Client: The target is ureidoglycolate hydrolase from a Rhodospirillaceae bacterium, and the site is a surface of strands and loops.

Target sequence: MAHPLYNSVMETITARAINADFFAPYGQLLDVPEKPGRYDFQAELFNGRADAKPNLLLVRANAQSLPLDMKLMECHPKSSQAFFPLDVQRYLVLVCPKTADGEPDTARLDAFIVGGAQGINYNPGTWHHPLTVLEGVGRFAALVWENHSAADTVWYKLAAEQRVRIEA

Starting minibinder, 74 residues: VEGLLPYAEDEEDRQSAAVVEAIFTEDHLERARQAYRRGKTQEIIDVLREASNGFLSPVHLPVNARFLEKAFAA

The predicted pose of the binder on its target:
């Protein structure tokens, strides 16, 4: 009896505002300081495959309401992945560390709300959920190295006990 | 949705099943199956794009044709 009741209760977390220190295990916050200047991220962009090419892609996504029940994660083991807001108010970033076996450790999920003036870059192999637009229609550019094979992305379907509900 | 994993024969199929099970509602699955029965490949692609909310590649979907045929023919 206790086991079935335990497995039927989904953990709930509250999303919080992103900052560079909290996001540092996962990648970099792409935020332009107030001082005019050029701010390079060349050292943080990564391609781990000789036959992959940079894919500068565009996304148009509709808003989704919170709470969100997270059921799926993905990672790109051989590439960083940057997202640059083109036109979005707020979006949700869901990331977590790896277990010892390299799987998503959703007990330690971080949920961040990000504003439209800030982008993100995921380190290679960072477990994440696809970005979730929170209002209206969101538009992004993204940069990721791909060879358009199934090896570009590893998908992970969360078991019932791994699933997390995210609320504002 | 649930129940697509039994149609998987290899790791690529299992990846495909994971994605579809996570993002499809029952309505998406029924629409994809009806489109398959009618031979409407573009409609299947449209359902996949709708369910993914634009974040899956329309050129390289993580779902192979052999798996789609088995899972959507049911």
């Amino acid at each position: 009896m206790a086991h079935p009741l335990y497995n039927s209760v989904m953990e709930t977390i509250t999303a919080r505002a992103i900052n560079a220190d909290f996001f540092a295990p996962y990648g970099q916050l792409l935020d332009v300081p107030e001082k005019p200047g050029r701010y390079d991220f060349q050292a943080e962009l990564f391609n781990g495959r000789a036959d992959a090419k940079p894919n500068l892609l565009l996304v148009r996504a509709n808003a989704q309401s919170l709470p969100l029940d997270m059921k799926l994660m993905e990672c790109h083991p051989k590439s960083s992945q940057a997202f640059f807001p083109l036109d979005v108010q707020r979006y949700l970033v869901l990331v977590c560390p790896k277990t010892a076996d390299g799987e998503p450790d959703t007990a330690r999920l971080d949920a961040f709300i990000v504003g439209g003036a800030q982008g993100i870059n995921y380190n290679p192999g960072t477990w994440h959920h696809p970005l979730t637009v929170l209002e209206g229609v969101g538009r992004f550019a993204a940069l990721v190295w791909e060879n358009h094979s199934a090896a570009d992305t590893v998908w992970y379907k969360l078991a019932a006990e791994q699933r997390v509900r995210i609320e504002a | 949705v649930e129940g697509l994993l039994p149609y998987a024969e290899d790791e690529e199929d299992r990846q495909s099943a994971a994605v579809v099970e996570a993002i499809f509602t029952e309505d998406h699955l029924e629409r994809a199956r009806q489109a398959y029965r009618r031979g409407k490949t573009q409609e299947i692609i449209d359902v996949l794009r709708e369910a993914s909310n634009g974040f899956l590649s329309p050129v390289h979907l993580p779902v192979n044709a052999r798996f789609l045929e088995k899972a959507f023919a049911a």

How do they meet?

Consultant: Binder helix 1 lies against target W155 and K157, a binder loop reaches target A61 and P130, and helix 4 approaches target H148. All structures here are predictions, and every binding outcome is computed from their interfaces rather than measured.

Client: True or false: the mutant with E2->I, V19->T and F55->R binds less tightly than the starting design.

Consultant: True, predicted binding is far weaker. Originally, binder E2 pairs with target K157 and R163, V19 rests on target W155, and F55 nestles against target V59, A61, P130 and L131. The mutant has no reliable pose. Arginine plausibly suits that nonpolar patch poorly, but any of the edits could contribute.

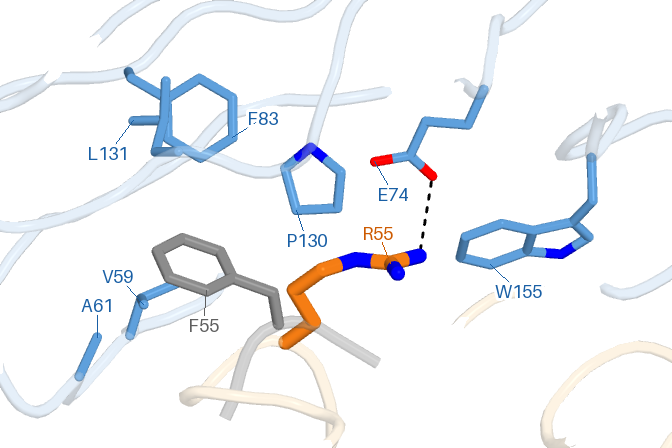
F55->R near target V59, A61, P130 and L131, with the old side chain gray, the new one orange and target residues blue. Dashes in these pictures mark polar contacts in a single prediction; the text counts only contacts that most of the models share.

Client: If we make E21->R, do we lose affinity?

Consultant: Yes, predicted affinity falls. E21, in binder helix 1, forms a salt bridge with target K157. The mutant's placement is uncertain, but arginine would presumably turn attraction into repulsion.

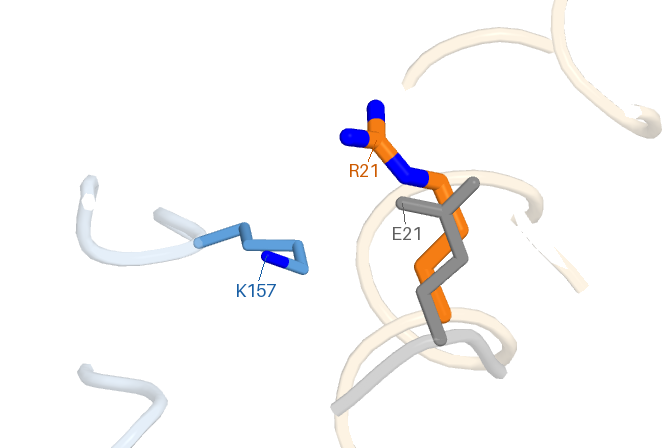
E21->R beside target K157.

Client: Does the mutant with E21->I, L56->R and H60->Y gain or lose affinity?

Consultant: It is predicted to lose a great deal. Isoleucine cannot keep the salt bridge, arginine puts charge where binder L56 meets target W155, and tyrosine enlarges a side chain lying against target H148 and S149. Without a dependable pose, their effects remain inseparable.

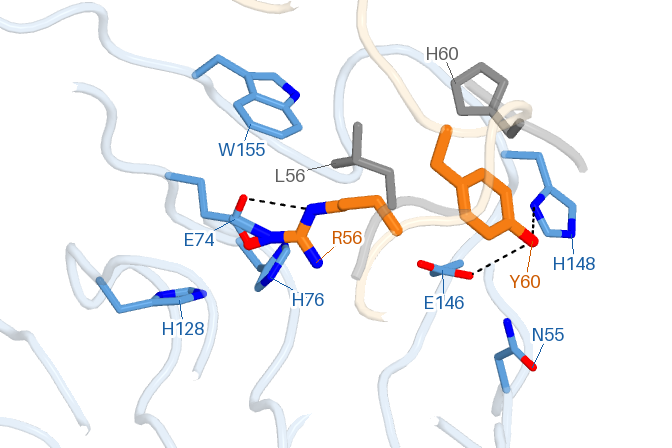
H60->Y and L56->R with target residues including H148 and W155.

Client: Would A22->W, N53->Q and L56->W compromise the binder's hold?

Consultant: Yes, the modelled hold is much weaker. Binder A22 sits against target K71 and L72, N53 hydrogen-bonds to the backbone of target N62, and L56 touches target W155. Every replacement is larger, so crowding is plausible, though no trustworthy pose shows it.

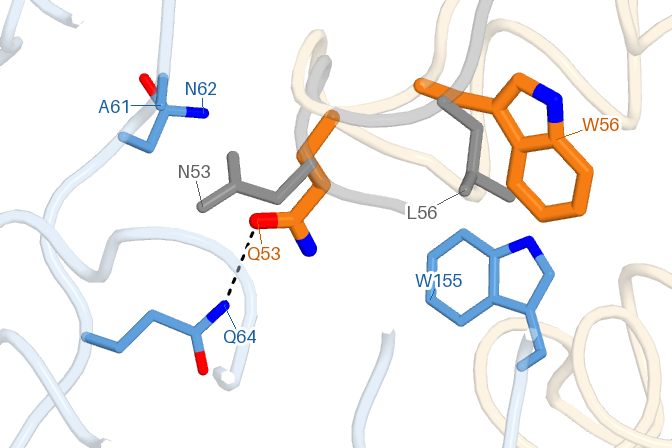
N53->Q and L56->W with target A61, N62, Q64 and W155.

Client: Predict how E2->Y, E21->M and F55->G affect complex formation.

Consultant: It is predicted to be strongly disfavoured. Both acidic partners of target K157 disappear, and glycine offers no side chain to the nonpolar patch. No clear binding arrangement emerges, perhaps because charge pairing and packing go together.

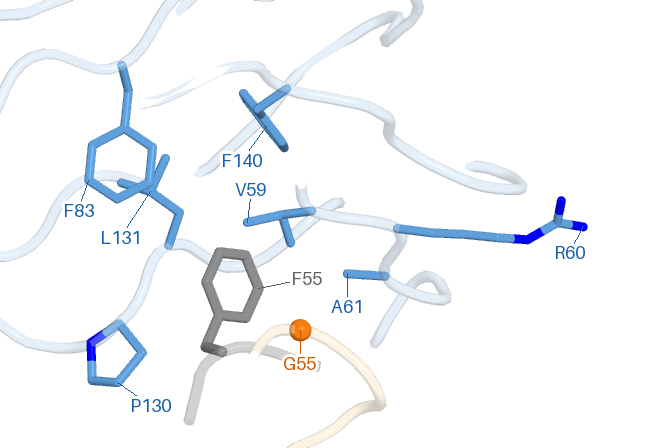
F55->G, laid onto the earlier pose, with target V59, A61, P130 and L131.

Client: Does G54->L compromise binding relative to the current lead?

Consultant: Yes, computed binding is weaker, so the starting design stays. Binder G54 only grazes target V59 and R60, and the mutant cannot be placed confidently. Glycine may permit a loop shape that positions its neighbours N53 and F55, or leucine may simply lack room.

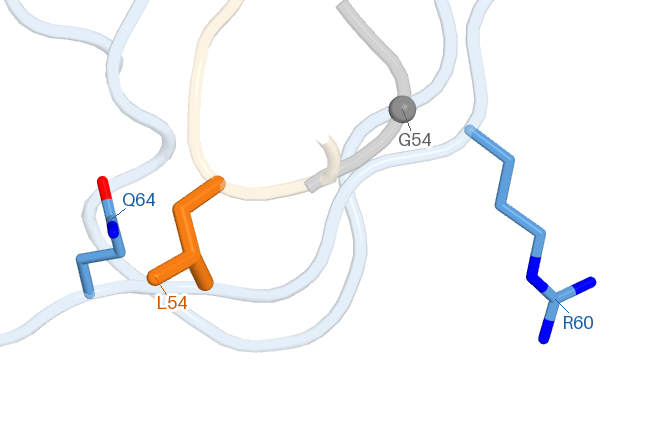
G54->L, laid onto the earlier pose, with target R60 and Q64.

Client: True or false: the mutant with A35->G, H60->Y and K70->R binds less tightly than the current lead.

Consultant: False; it is predicted to bind more tightly and becomes the current lead. Binder Y60 keeps histidine's contact with target H148 and hydrogen-bonds to the backbone of S149. Binder positions 35, in helix 2, and 70, in helix 4, make no lasting target contact before or after. Even so, the new bond cannot be credited from this mutant alone.

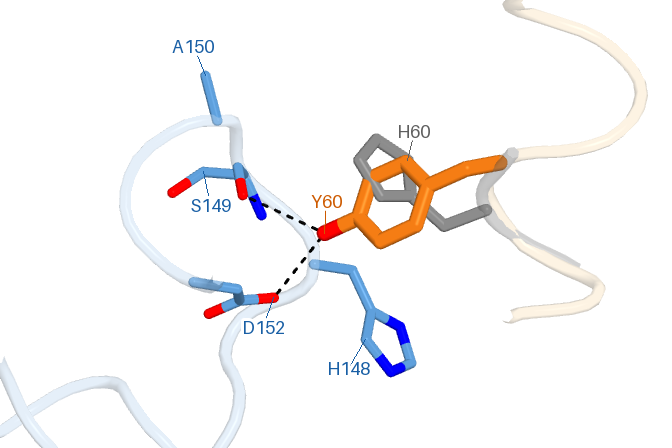
H60->Y with target H148, S149, A150 and D152.

Client: If we make Y60->H, do we lose affinity?

Consultant: No, predicted affinity rises, and this becomes the current lead. Histidine gives up the hydrogen bond and merely brushes target H148, S149 and D152, so contacts do not explain the gain. The earlier benefit apparently comes from A35->G, K70->R or both, and both are retained.

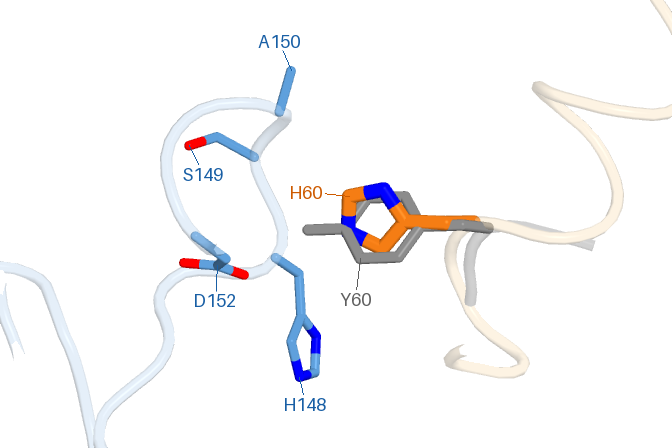
Y60->H with target H148, S149, A150 and D152.

Client: Explain whether E12->Q, N53->F and F55->A together gain or lose affinity.

Consultant: Computed affinity drops steeply. Binder E12 has no persistent target contact in the current lead, whereas N53 bonds to the target backbone and F55 covers the nonpolar patch. That makes the two loop edits likelier culprits, although the mutant's pose is unresolved.

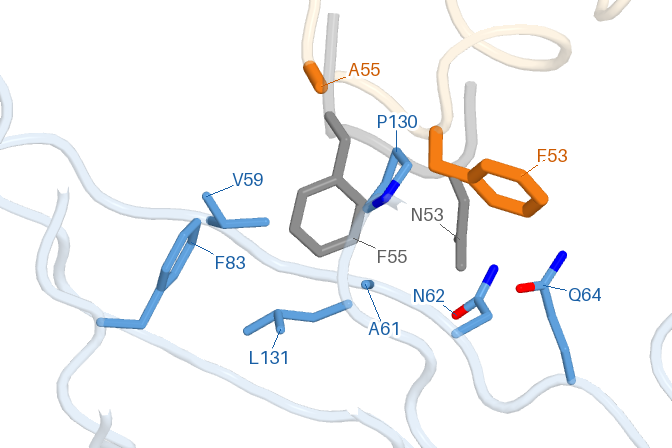
N53->F and F55->A, laid onto the earlier pose, with target A61, N62, P130 and L131.

Client: Would A18->E, A22->P and F55->R loosen the hold?

Consultant: Yes, the expected hold is far looser. Binder A18 skims target L72 and K157, while A22 contacts target K71 and L72. Proline could distort helix 1, and arginine again replaces the aromatic ring with a charge. There is no credible pose to distinguish these explanations.

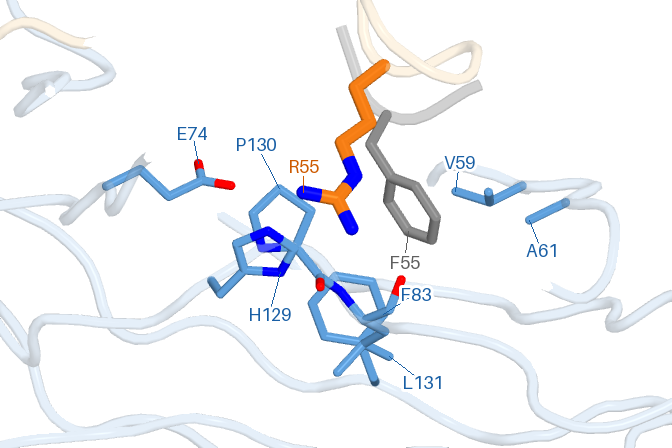
F55->R, laid onto the earlier pose, with target V59, A61, P130 and L131.

Client: What do you predict for complex formation with V1->A, E2->D and F55->L?

Consultant: It is predicted to be heavily disfavoured. Binder position 1 loses a faint contact with target K157, while D2 preserves its salt bridge. Binder L55 still reaches target A61 and P130 but misses V59 and L131. Leucine may be too small for this patch, though that edit is not isolated.

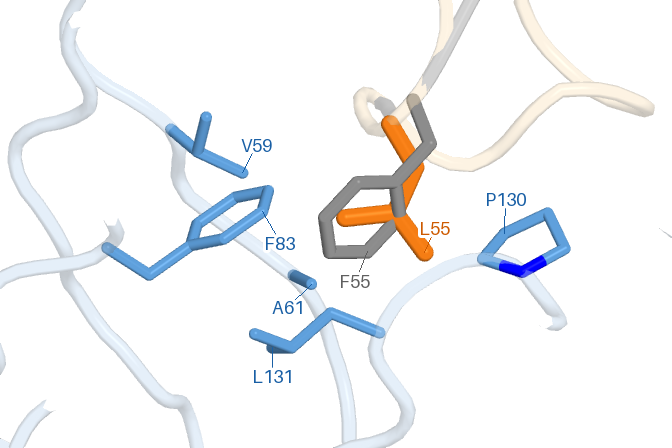
F55->L with target V59, A61, F83, P130 and L131.

Client: Do E2->K, A18->P and E21->L compromise binding?

Consultant: Yes, severely, according to the prediction. Both salt bridges to target K157 vanish, although binder L21 still leans on it. Binder P18 now touches target W155, but Q15 loses its packing and its hydrogen bond to that residue's backbone, possibly because proline disturbs helix 1.

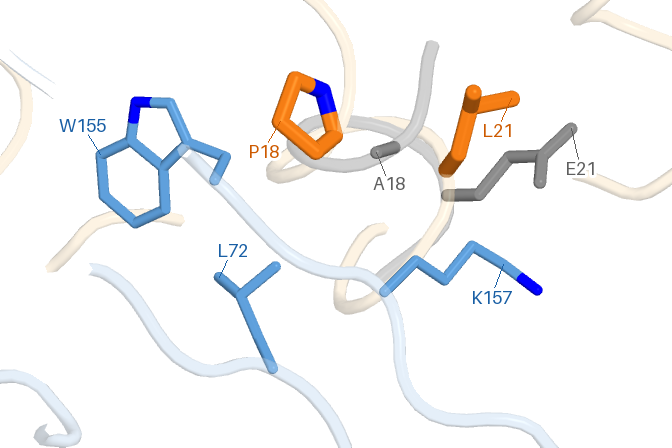
A18->P and E21->L with target L72, W155 and K157.

Client: True or false: the mutant with E2->M, A18->R and E21->D binds less tightly than the current lead.

Consultant: True, modelled binding is much weaker. Binder D21 keeps the salt bridge with target K157, but M2 loses its own, and R18 now presses against that lysine. One fewer acid and an added positive charge could both make its surroundings less favourable.

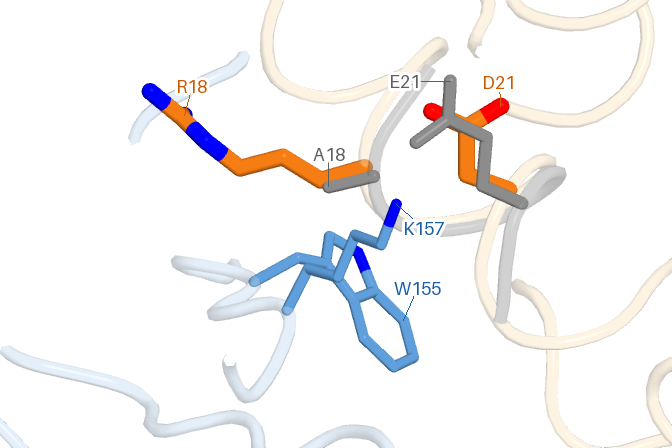
A18->R and E21->D with target W155 and K157.

Client: If we make L5->A, do we lose affinity?

Consultant: Yes, predicted affinity falls sharply. Neither side chain at this binder loop position steadily touches the target, and binder E12 even gains contact with target A150. The contacts leave the loss unexplained; leucine might support the binder's own fold.

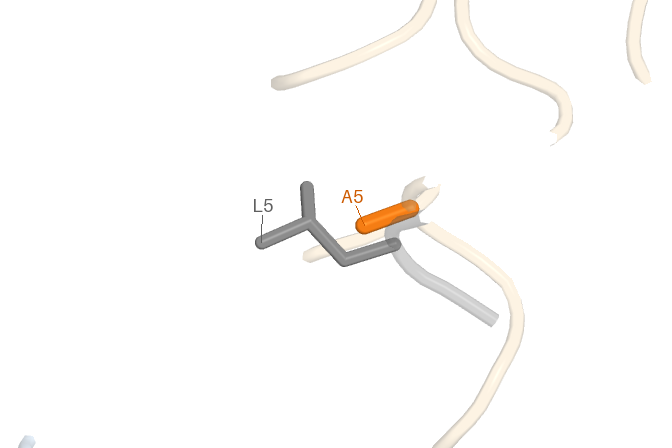
L5->A, with no target residue close enough to draw.

Client: Does the F55->D mutant gain or lose affinity against the current lead?

Consultant: It loses heavily in the prediction. The ring against target V59, A61, P130 and L131 gives way to a short acid, and no convincing pose remains. This single edit shows that position 55 matters, probably because aspartate covers little surface and is costly to bury.

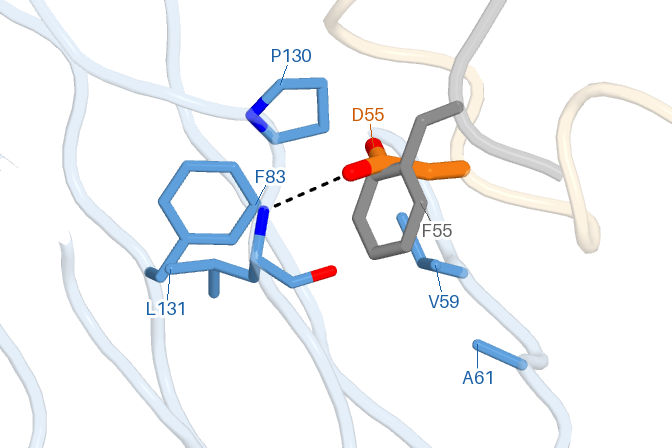
F55->D with target V59, A61, F83, P130 and L131.

Client: Would E21->L alone compromise the hold?

Consultant: Yes, the computed hold weakens greatly. Leucine still lies against target K157 but cannot pair with its charge, and binder E2 loses its salt bridge too. New contacts from binder F55 to target F83 and from binder H60 to target S149 do not compensate. Together with E21->R, this suggests that position 21 needs its negative charge.

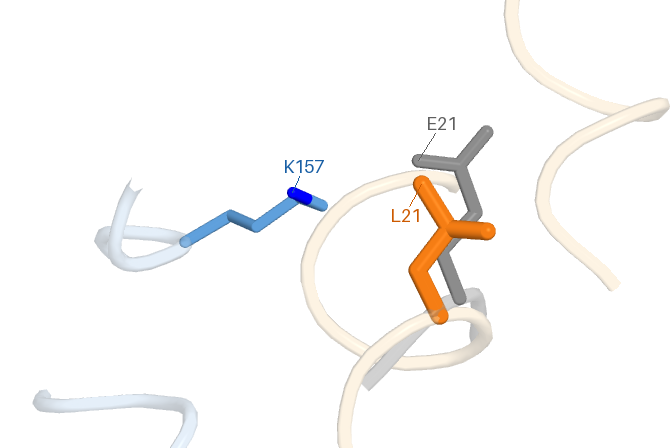
E21->L beside target K157.

Client: Predict the effect of P62->R on complex formation.

Consultant: It is predicted to be favoured, making this the current lead. Neither the proline in the preceding lead nor the arginine holds a steady target contact. Elsewhere, binder E12 gains packing against target A150, binder V59 meets target S149, and binder H60 hydrogen-bonds to the backbone of target A150. Removing proline may let helix 4 settle better against this loop.

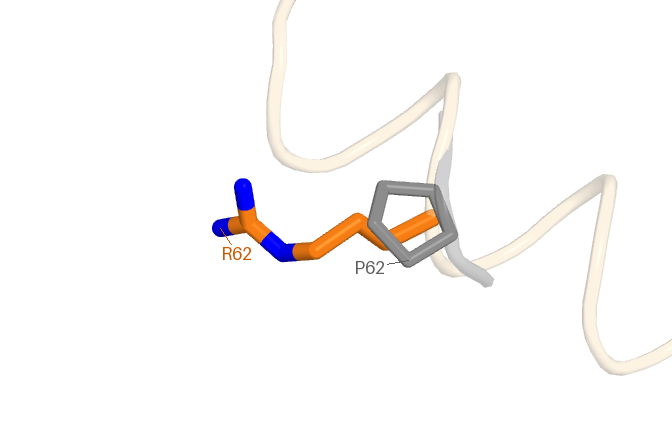
P62->R, with no target residue close enough to draw.

Client: Do E2->W, N53->L and V59->Q compromise binding relative to the current lead?

Consultant: Yes, predicted binding is far poorer. Binder W2 loses the salt bridge, and L53 trades target A61 and the N62 backbone bond for contact with Q64. Binder Q59 only skims target H148, where valine packs against H148 and S149. Binder H60 also lets go of target A150 and T153. No single edit can be blamed.

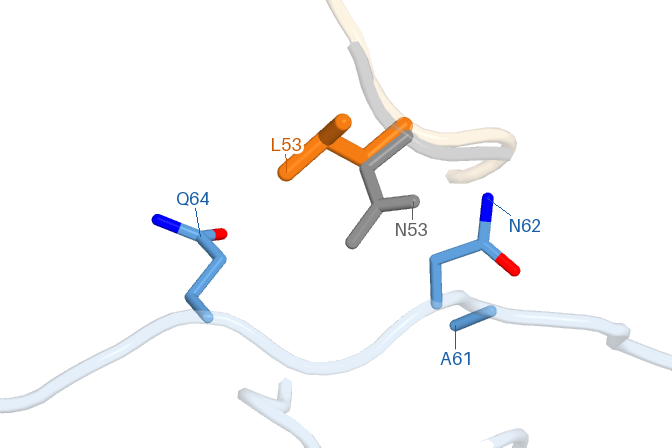
N53->L with target A61, N62 and Q64.

Client: Which design is best overall?

Consultant: The one carrying A35->G, P62->R and K70->R. It has a confidently modelled interface and is predicted to bind far better than the start, although none of these residues steadily contacts the target.

Its sequence: VEGLLPYAEDEEDRQSAAVVEAIFTEDHLERARQGYRRGKTQEIIDVLREASNGFLSPVHLRVNARFLERAFAA

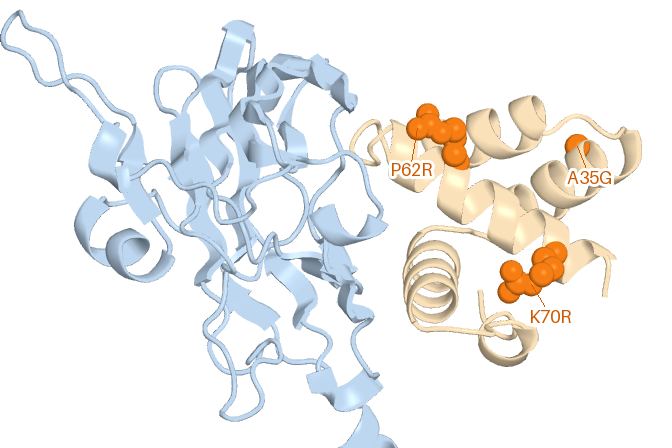
The final complex, with the target pale blue, the binder pale orange and side chains that differ from the start as orange spheres.

Client: What does this target want from a binder?

Consultant: The predictions favour phenylalanine at binder position 55, covering target V59, A61, P130 and L131, and glutamate at 21, pairing with target K157. Single edits also support keeping binder G54 and L5.

With less direct evidence, they favour an acid at binder position 2, Q15 and N53 for hydrogen bonds to the target backbone, nonpolar V19 and L56 against target W155, and a small A22 beside target L72. In helix 4, binder V59 and H60 engage the target loop around S149 and A150, with histidine preferred to tyrosine at 60 and arginine to proline at 62.

They argue against charge at binder position 55 and against removing the acid at 21. Smaller nonpolar residues at 55 and prolines in helix 1 also look risky, though these appear only alongside other edits.